The target is the HTH-type transcriptional repressor YtrA from Sedimentisphaera.

Target sequence: MIINIDTHSGIPIYRQITGEIKNLILSGTLTAGEQMPSVRELSAQLRVNPMTVSKAYSNLEMEGFFERRRGVGMFVNPQSEELREENGEQIIKDSLKSTVSRARSFGISKAELARIVQNLYESYSKGENDE

Starting antibody Fv, numbered sequentially along each chain: VH: DVQLQESGPSLVKPSQTLSLTCSVTGDSITRSAWSWIRKFPGNRLEYMGFVTSNGDTYYNPSLKSRISITRDTSKNQYYLDLNSVTTEDTATYYCANLFYAYWGQGTLVTVSA VL: DIVLTQSPATLSVTPGNSVSLSCRASQSVGNDLHWYQQKSHESPRLLIKYASELHSGIPSRFSGSGSGTDFTLSINSVETEDFGMYFCQQSNSATATFGGGTKLEIK

This is the structural model for those sequences.
Amino acid sequence: MIINIDTHSGIPIYRQITGEIKNLILSGTLTAGEQMPSVRELSAQLRVNPMTVSKAYSNLEMEGFFERRRGVGMFVNPQSEELREENGEQIIKDSLKSTVSRARSFGISKAELARIVQNLYESYSKGENDE
Amino acid sequence: DVQLQESGPSLVKPSQTLSLTCSVTGDSITRSAWSWIRKFPGNRLEYMGFVTSNGDTYYNPSLKSRISITRDTSKNQYYLDLNSVTTEDTATYYCANLFYAYWGQGTLVTVSA
Amino acid sequence: DIVLTQSPATLSVTPGNSVSLSCRASQSVGNDLHWYQQKSHESPRLLIKYASELHSGIPSRFSGSGSGTDFTLSINSVETEDFGMYFCQQSNSATATFGGGTKLEIK
């Protein structure tokens, strides 16, 4: 499992963790019923405060992406497919926040950013893509 | 709404164990992380440690040999034990949830002979 | 441990004027820096989270800025209810730490 943290993004680390995990669930990289690493294990892997990981896990559980099995740990909710449909727009919004923030810091205008997004979307439709 | 309330002795003798209870209402302690923080005379705040939603604990290294944080999920309470106290442990002790900025009222514990 | 140094230790201000309080970290904390207010005999009150996010219910005259090692809490048009202690707190490292505080008092 690979989670990328960008300390320069302006997005709180716990929100980056929740967004990355949601993307992994939506892509199928994390499958329904899969056991997540413990707070201690993931915080050591990411070199972040254990409380930050704990906050991310709590939010994911509250949103229905995780289920807790007492005495065992955190698991990807078996019904994660239904959550994809119900949360799709919000998940895309959350993923775009860091991109919008970074674009603003580079001086990319709203119009330029919208055009970049359109071009990327259309490149997937044509079946062409970057490697 | 969520409320936190500290309880325990206000006076503890040196070398004894300071034991405090935080009673939480309005939310389950299994759904979040819960902290102990203390304020010394002179307004210095010290983060003592926390317990996660699944019961794992993390302690300030300066207290590691003396501190224990436990919980009772059936009572919706979590606890602080601080062993071998000295007069330097005199402080106001707070339980808190730093995710949502919930704090107890604080309880002053004086350590003296 | 990450040391947070707050300055000034005491800041005297006439109500209606604006002030800025400084917090400097001994190493980068990214934006995992939070600001609290504490009045006598009260619990700490969260004002700003993650360097610049205003906490729910906090008046808009409070704002935060900075990242990495240098952070500022700004109070625009100080009101009499704003006097008290102000603490910064970092949550970047495994052991959270607080600054020594700035006392905001009436001039």

Every structure and binding outcome here comes from computation rather than experiment.

## Candidate 1: heavy-chain T52V

The T52V variant will presumably bind more strongly than the starting design. In CDR-H2, threonine grazes target V39 and S54, while valine grazes only S54. Valine has nearly the same shape, with a methyl in place of the hydroxyl, so the site may prefer a nonpolar group, though the contacts alone do not explain the gain. This variant becomes the parent sequence.

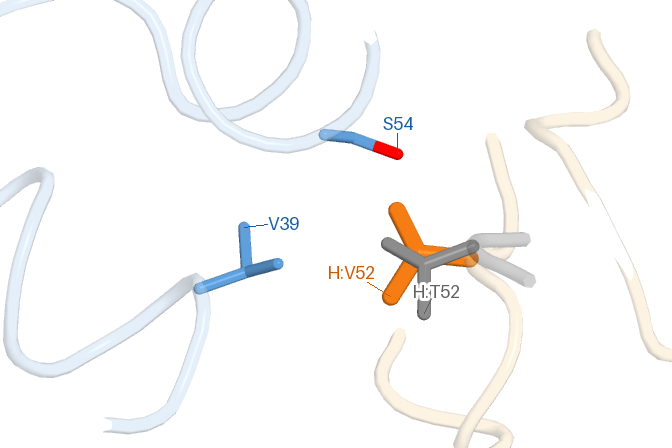
Heavy-chain T52V beside target V39 and S54, with the old side chain gray, the new one orange and target residues blue. In every panel, a dashed line is a polar contact in that particular model; some don't hold up in repeat predictions, and the text doesn't count them.

## Candidate 2: heavy-chain V52P, light-chain D32K

In our computational screen, V52P/D32K is predicted to weaken binding sharply. Heavy-chain V52 lightly touches target S54, and light-chain D32, in CDR-L1, brushes target P12 and I13. The variant cannot be placed reliably on the target. Proline may distort CDR-H2, or the longer, oppositely charged lysine may fit poorly. Neither substitution is kept.

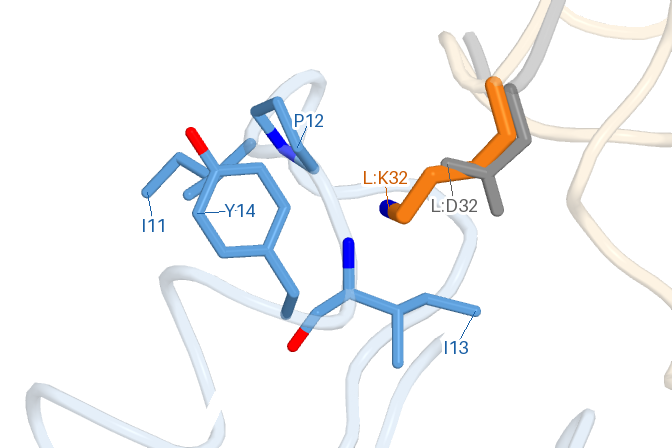
Light-chain D32K, overlaid on the parent pose, near target I11, P12, I13 and Y14.

## Candidate 3: heavy-chain Y58W

Y58W is likely a large setback. The CDR-H2 tyrosine rests against target R40 and P50, and with tryptophan no dependable binding pose emerges. Both residues are aromatic, but the larger indole may be hard to accommodate in this sequence context. The parent sequence stays unchanged.

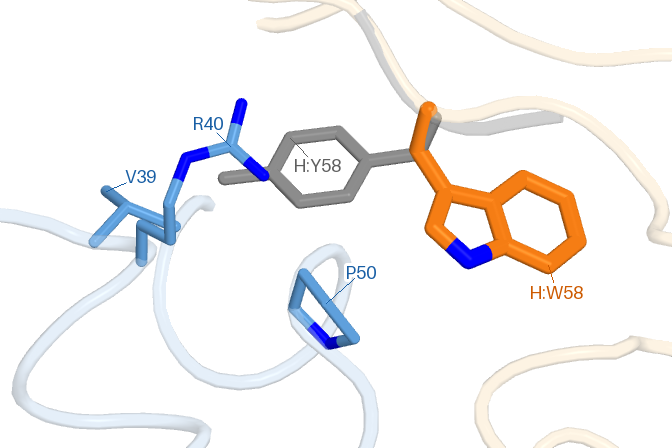
Heavy-chain Y58W, overlaid on the parent pose, near target V39, R40 and P50.

## Candidate 4: heavy-chain D56Q/Y100V

After D56Q/Y100V, the predicted affinity is much lower. In the parent sequence, CDR-H2 D56 forms a salt bridge with target R40, and CDR-H3 Y100 skims target S58 and M62. The variant's placement is uncertain. Neutral glutamine cannot preserve the charge pair, a plausible cost, although losing the tyrosine ring may also matter. Both substitutions are dropped.

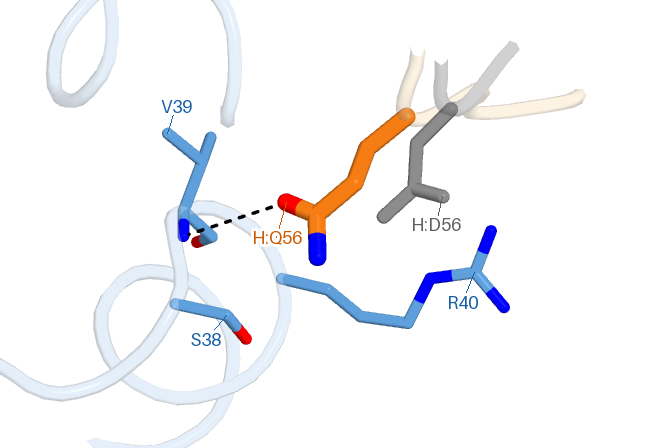
Heavy-chain D56Q with target S38, V39 and R40.

## Candidate 5: light-chain D32L/A94T

D32L/A94T is flagged for a steep fall in predicted affinity. Both original residues make only glancing contacts: CDR-L1 D32 with target P12 and I13, and CDR-L3 A94 with target N49 and P50. The variant has no trustworthy pose to explain the loss, though either site may lack room for a branched replacement. The parent sequence stands.

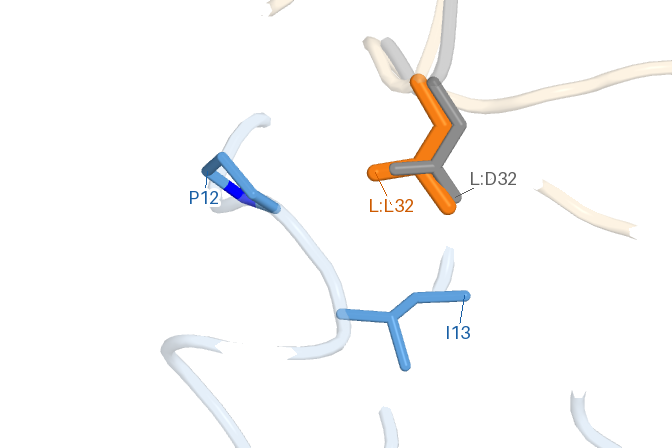
Light-chain D32L, overlaid on the parent pose, near target P12 and I13.

## Candidate 6: heavy-chain F99Y, light-chain Y50H

F99Y/Y50H is predicted to be strongly unfavorable for binding. Heavy-chain F99, in CDR-H3, lies against target M51, S54 and K55, while light-chain Y50, in CDR-L2, covers target P12 and Y14. The altered pair gives no reliable complex. Burying a new hydroxyl could be costly, as could switching to the smaller, more polar histidine ring. Neither substitution goes forward.

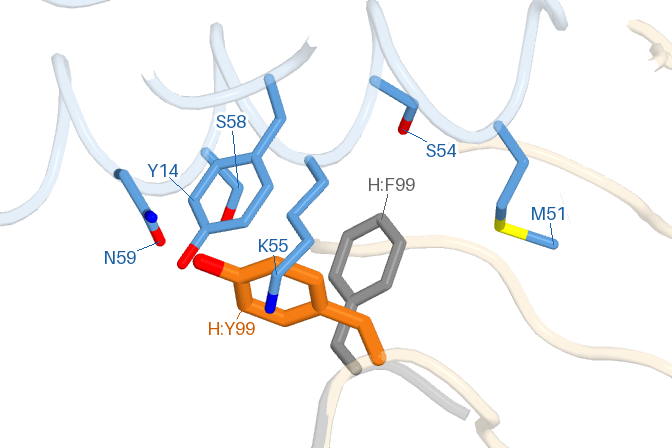
Heavy-chain F99Y, overlaid on the parent pose, near target M51, S54 and K55.

## Candidate 7: light-chain Y50R

The Y50R variant will presumably bind far more weakly than the parent sequence, and it is set aside. A flexible, charged side chain replaces the ring that meets target P12 and Y14, and the pose becomes uncertain. Proline and tyrosine both pack well against broad aromatic faces, which suggests that this patch prefers the original residue.

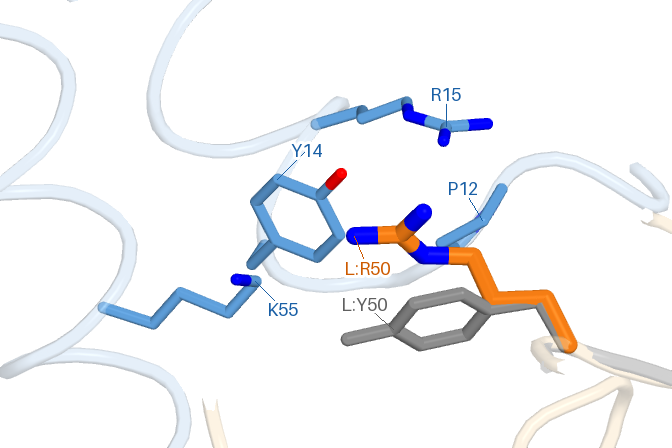
Light-chain Y50R, overlaid on the parent pose, near target P12, Y14, R15 and K55.

## Candidate 8: heavy-chain S53Q, light-chain N92L

In our computational screen, S53Q/N92L is predicted to strengthen binding greatly. In CDR-H2, S53 only grazes target R68, whereas the longer glutamine packs against target S54 and hydrogen-bonds to its backbone and side chain. Heavy-chain V52 now presses against target V39 and S54, and the heavy-chain R31 backbone bonds to target S58.

In CDR-L3, L92 brushes target I13 and N49 just as asparagine does. The contacts point toward glutamine, but the two effects are not separated. Both substitutions enter the parent sequence.

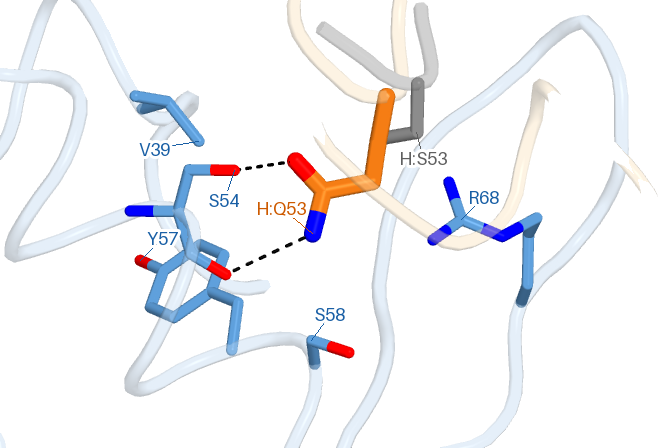
Heavy-chain S53Q with target V39, S54, Y57, S58 and R68.

## Candidate 9: heavy-chain R31D, light-chain S91P

R31D/S91P is likely a major setback. In CDR-H1, aspartate trades the backbone hydrogen bond to target S58 for a salt bridge with target R68. In CDR-L3, proline keeps the backbone bond to target N49. Light-chain D32 and L92 gain contacts with target I13, but heavy-chain Q53 loses its packing on target S54. That loss, or strain from proline, may outweigh the gains. The pair is discarded.

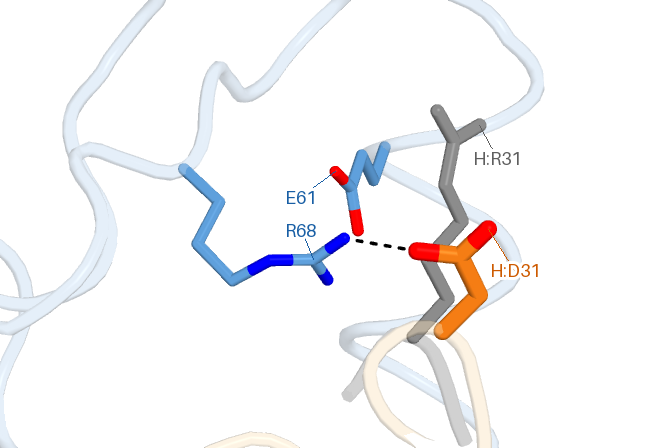
Heavy-chain R31D with target E61 and R68.

## Candidate 10: light-chain S91R

After S91R, the modelled affinity is higher. Arginine retains serine's backbone hydrogen bond to target N49. The visible change is around target M51, which gains packing from heavy-chain framework residue Y47 and loses it from heavy-chain A33. The benefit may therefore be indirect, with the larger side chain altering how the methionine sits. S91R joins the parent sequence.

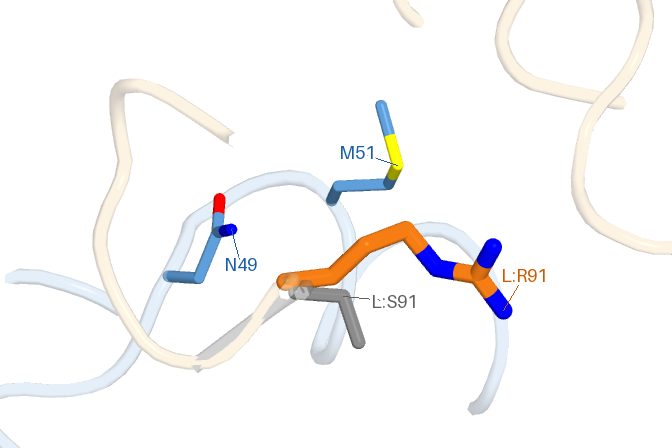
Light-chain S91R with target N49 and M51.

## Candidate 11: heavy-chain Y58W/A101P

Y58W/A101P is flagged for a rise in predicted affinity. Tryptophan covers target R40 and P50, as tyrosine does. CDR-H3 position 101 makes no lasting target contact before or after, and heavy-chain Y100 loses a hydrogen bond to target S58, so the contacts leave the gain unexplained.

Y58W alone fares poorly in candidate 3. Proline may help by shaping CDR-H3, or the substitutions adopted since then may make tryptophan acceptable. Both are carried forward.

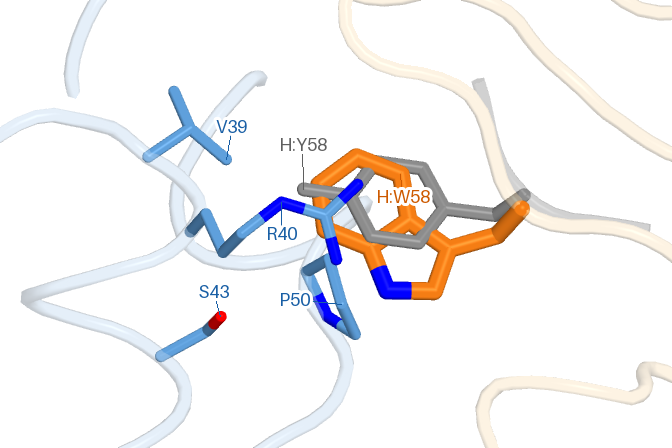
Heavy-chain Y58W with target V39, R40, S43 and P50.

## Candidate 12: heavy-chain A33Y, light-chain L92Q

A33Y/L92Q is predicted to be unfavorable for binding. CDR-H1 A33 just reaches target S54, while tyrosine packs against target M51, S54 and K55. Heavy-chain F99 then gives up target M51 and S54 for N59 and M62, suggesting that the two rings compete for one patch. Light-chain Q92 keeps leucine's faint contacts with target I13 and N49, but may share the blame. Neither is kept.

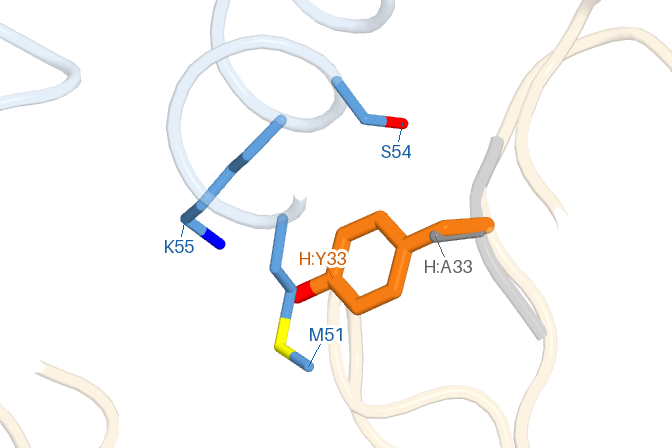
Heavy-chain A33Y with target M51, S54 and K55.

## Candidate 13: heavy-chain D56T/W58Y

The D56T/W58Y variant will presumably bind much more weakly than the parent sequence, which is retained. Heavy-chain D56 packs against target R40 and pairs with its charge, while heavy-chain W58 covers target R40 and P50. The variant yields no credible pose. Since tyrosine serves at position 58 in earlier parent sequences, the missing salt bridge is the likelier cause, though it is not isolated.

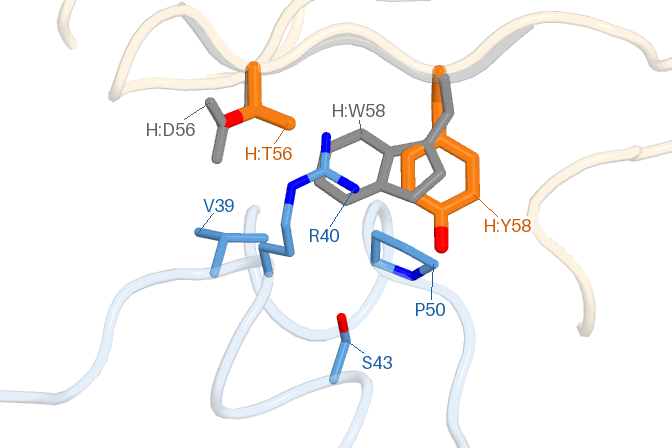
Heavy-chain D56T/W58Y, overlaid on the parent pose, near target V39, R40, S43 and P50.

## Candidate 14: heavy-chain S32G

In our computational screen, S32G is predicted to weaken binding. The CDR-H1 serine lightly touches target S54 and S58. With glycine, the backbones of heavy-chain G32 and A33 hydrogen-bond to target S54, while heavy-chain R31 loses its bond to target S58. Glycine's flexibility may make the loop costlier to order on binding. Serine stays.

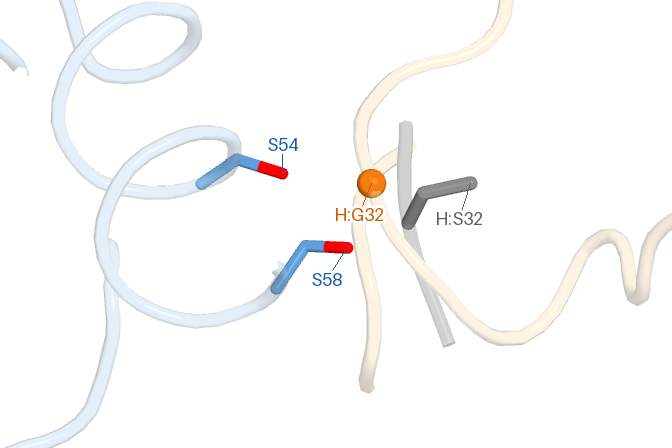
Heavy-chain S32G with target S54 and S58.

## Candidate 15: heavy-chain R31K/Q53L

R31K/Q53L is likely a setback. Lysine keeps the backbone bond to target S58 and avoids arginine's close approach to the like-charged target R68. Leucine packs against target S54, Y57 and S58 and bonds through its backbone to S54 and R68, but cannot make glutamine's side-chain hydrogen bonds.

Although the light chain gains contacts with target G10 and N49, heavy-chain T30 loses its bond to target R68, and heavy-chain D56 and F99 lose packing on target R40 and S54, respectively. The new contacts apparently fail to compensate, and the pair is dropped.

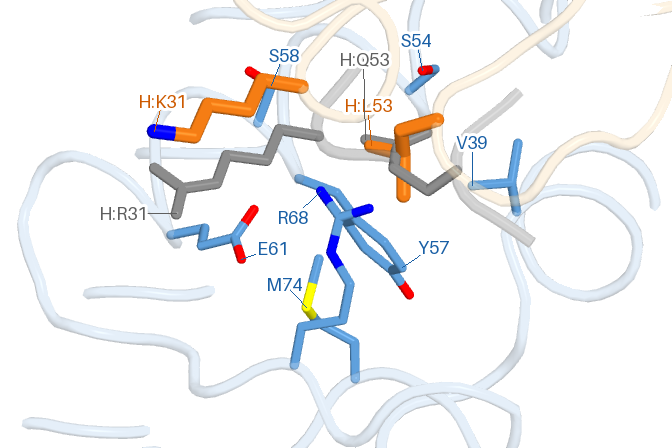
Heavy-chain R31K/Q53L with target S54, Y57, S58 and R68.

## Candidate 16: heavy-chain F50Y/F99L

After F50Y/F99L, the expected affinity is far lower. In CDR-H2, tyrosine preserves the packing on target P50 and M51. In CDR-H3, leucine holds target M51 and K55 but no longer packs against S54. Heavy-chain A33 gains a backbone bond to target S54, yet heavy-chain W58 loses its packing on target R40 and P50. Either the added hydroxyl or the missing ring could shift the fit. Neither is adopted.

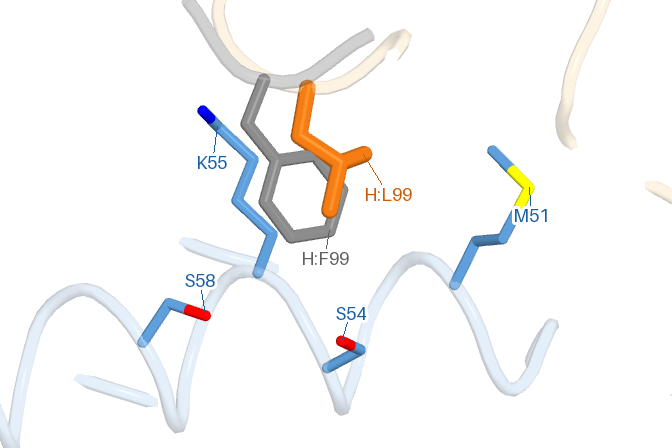
Heavy-chain F99L with target M51, S54, K55 and S58.

## What the predictions favor

The best design is candidate 11, predicted to bind far better than the start and modelled with a confident interface. It carries heavy-chain T52V/S53Q/Y58W/A101P and light-chain S91R/N92L.

Final sequence: VH: DVQLQESGPSLVKPSQTLSLTCSVTGDSITRSAWSWIRKFPGNRLEYMGFVVQNGDTWYNPSLKSRISITRDTSKNQYYLDLNSVTTEDTATYYCANLFYPYWGQGTLVTVSA VL: DIVLTQSPATLSVTPGNSVSLSCRASQSVGNDLHWYQQKSHESPRLLIKYASELHSGIPSRFSGSGSGTDFTLSINSVETEDFGMYFCQQRLSATATFGGGTKLEIK

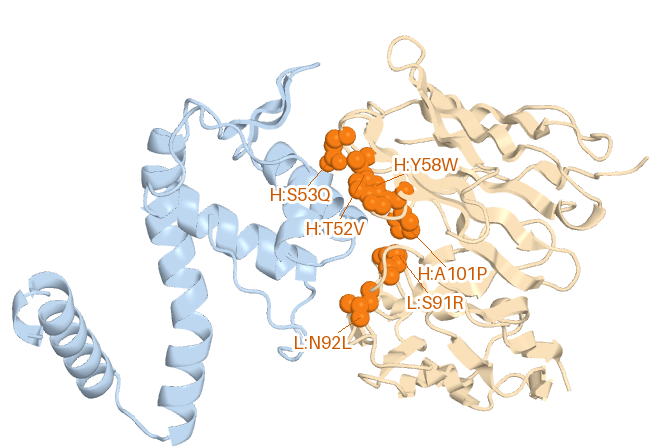
The final complex, with the target pale blue, the binder pale orange and side chains that differ from the start as orange spheres.

The predictions favor a hydrophobic, largely aromatic surface around target P50 and M51, supplied by heavy-chain Y47, F50, W58, L98 and F99. Target R40 pairs with an acid at heavy-chain 56 and a ring at 58, where tryptophan's value depends on context. Target V39 and S54 suit a small nonpolar residue at heavy-chain 52, apparently helped by a hydrogen-bonding glutamine at 53.

On the light chain, the favored design keeps Y50 against target P12 and Y14, N31 bonded to target G10, and E53 paired with target R15. The backbones of light-chain 91 and 93 hold target N49, with arginine preferred over serine at 91.

The predictions argue against arginine at light-chain 50 and glycine at heavy-chain 32. Paired substitutions also caution against removing the acid at heavy-chain 56 or light-chain 32, altering heavy-chain F50 or F99, adding bulk at heavy-chain 33, and placing proline at heavy-chain 52 or light-chain 91. Several variants gain contacts yet lose predicted affinity, so weigh each new contact against what it displaces.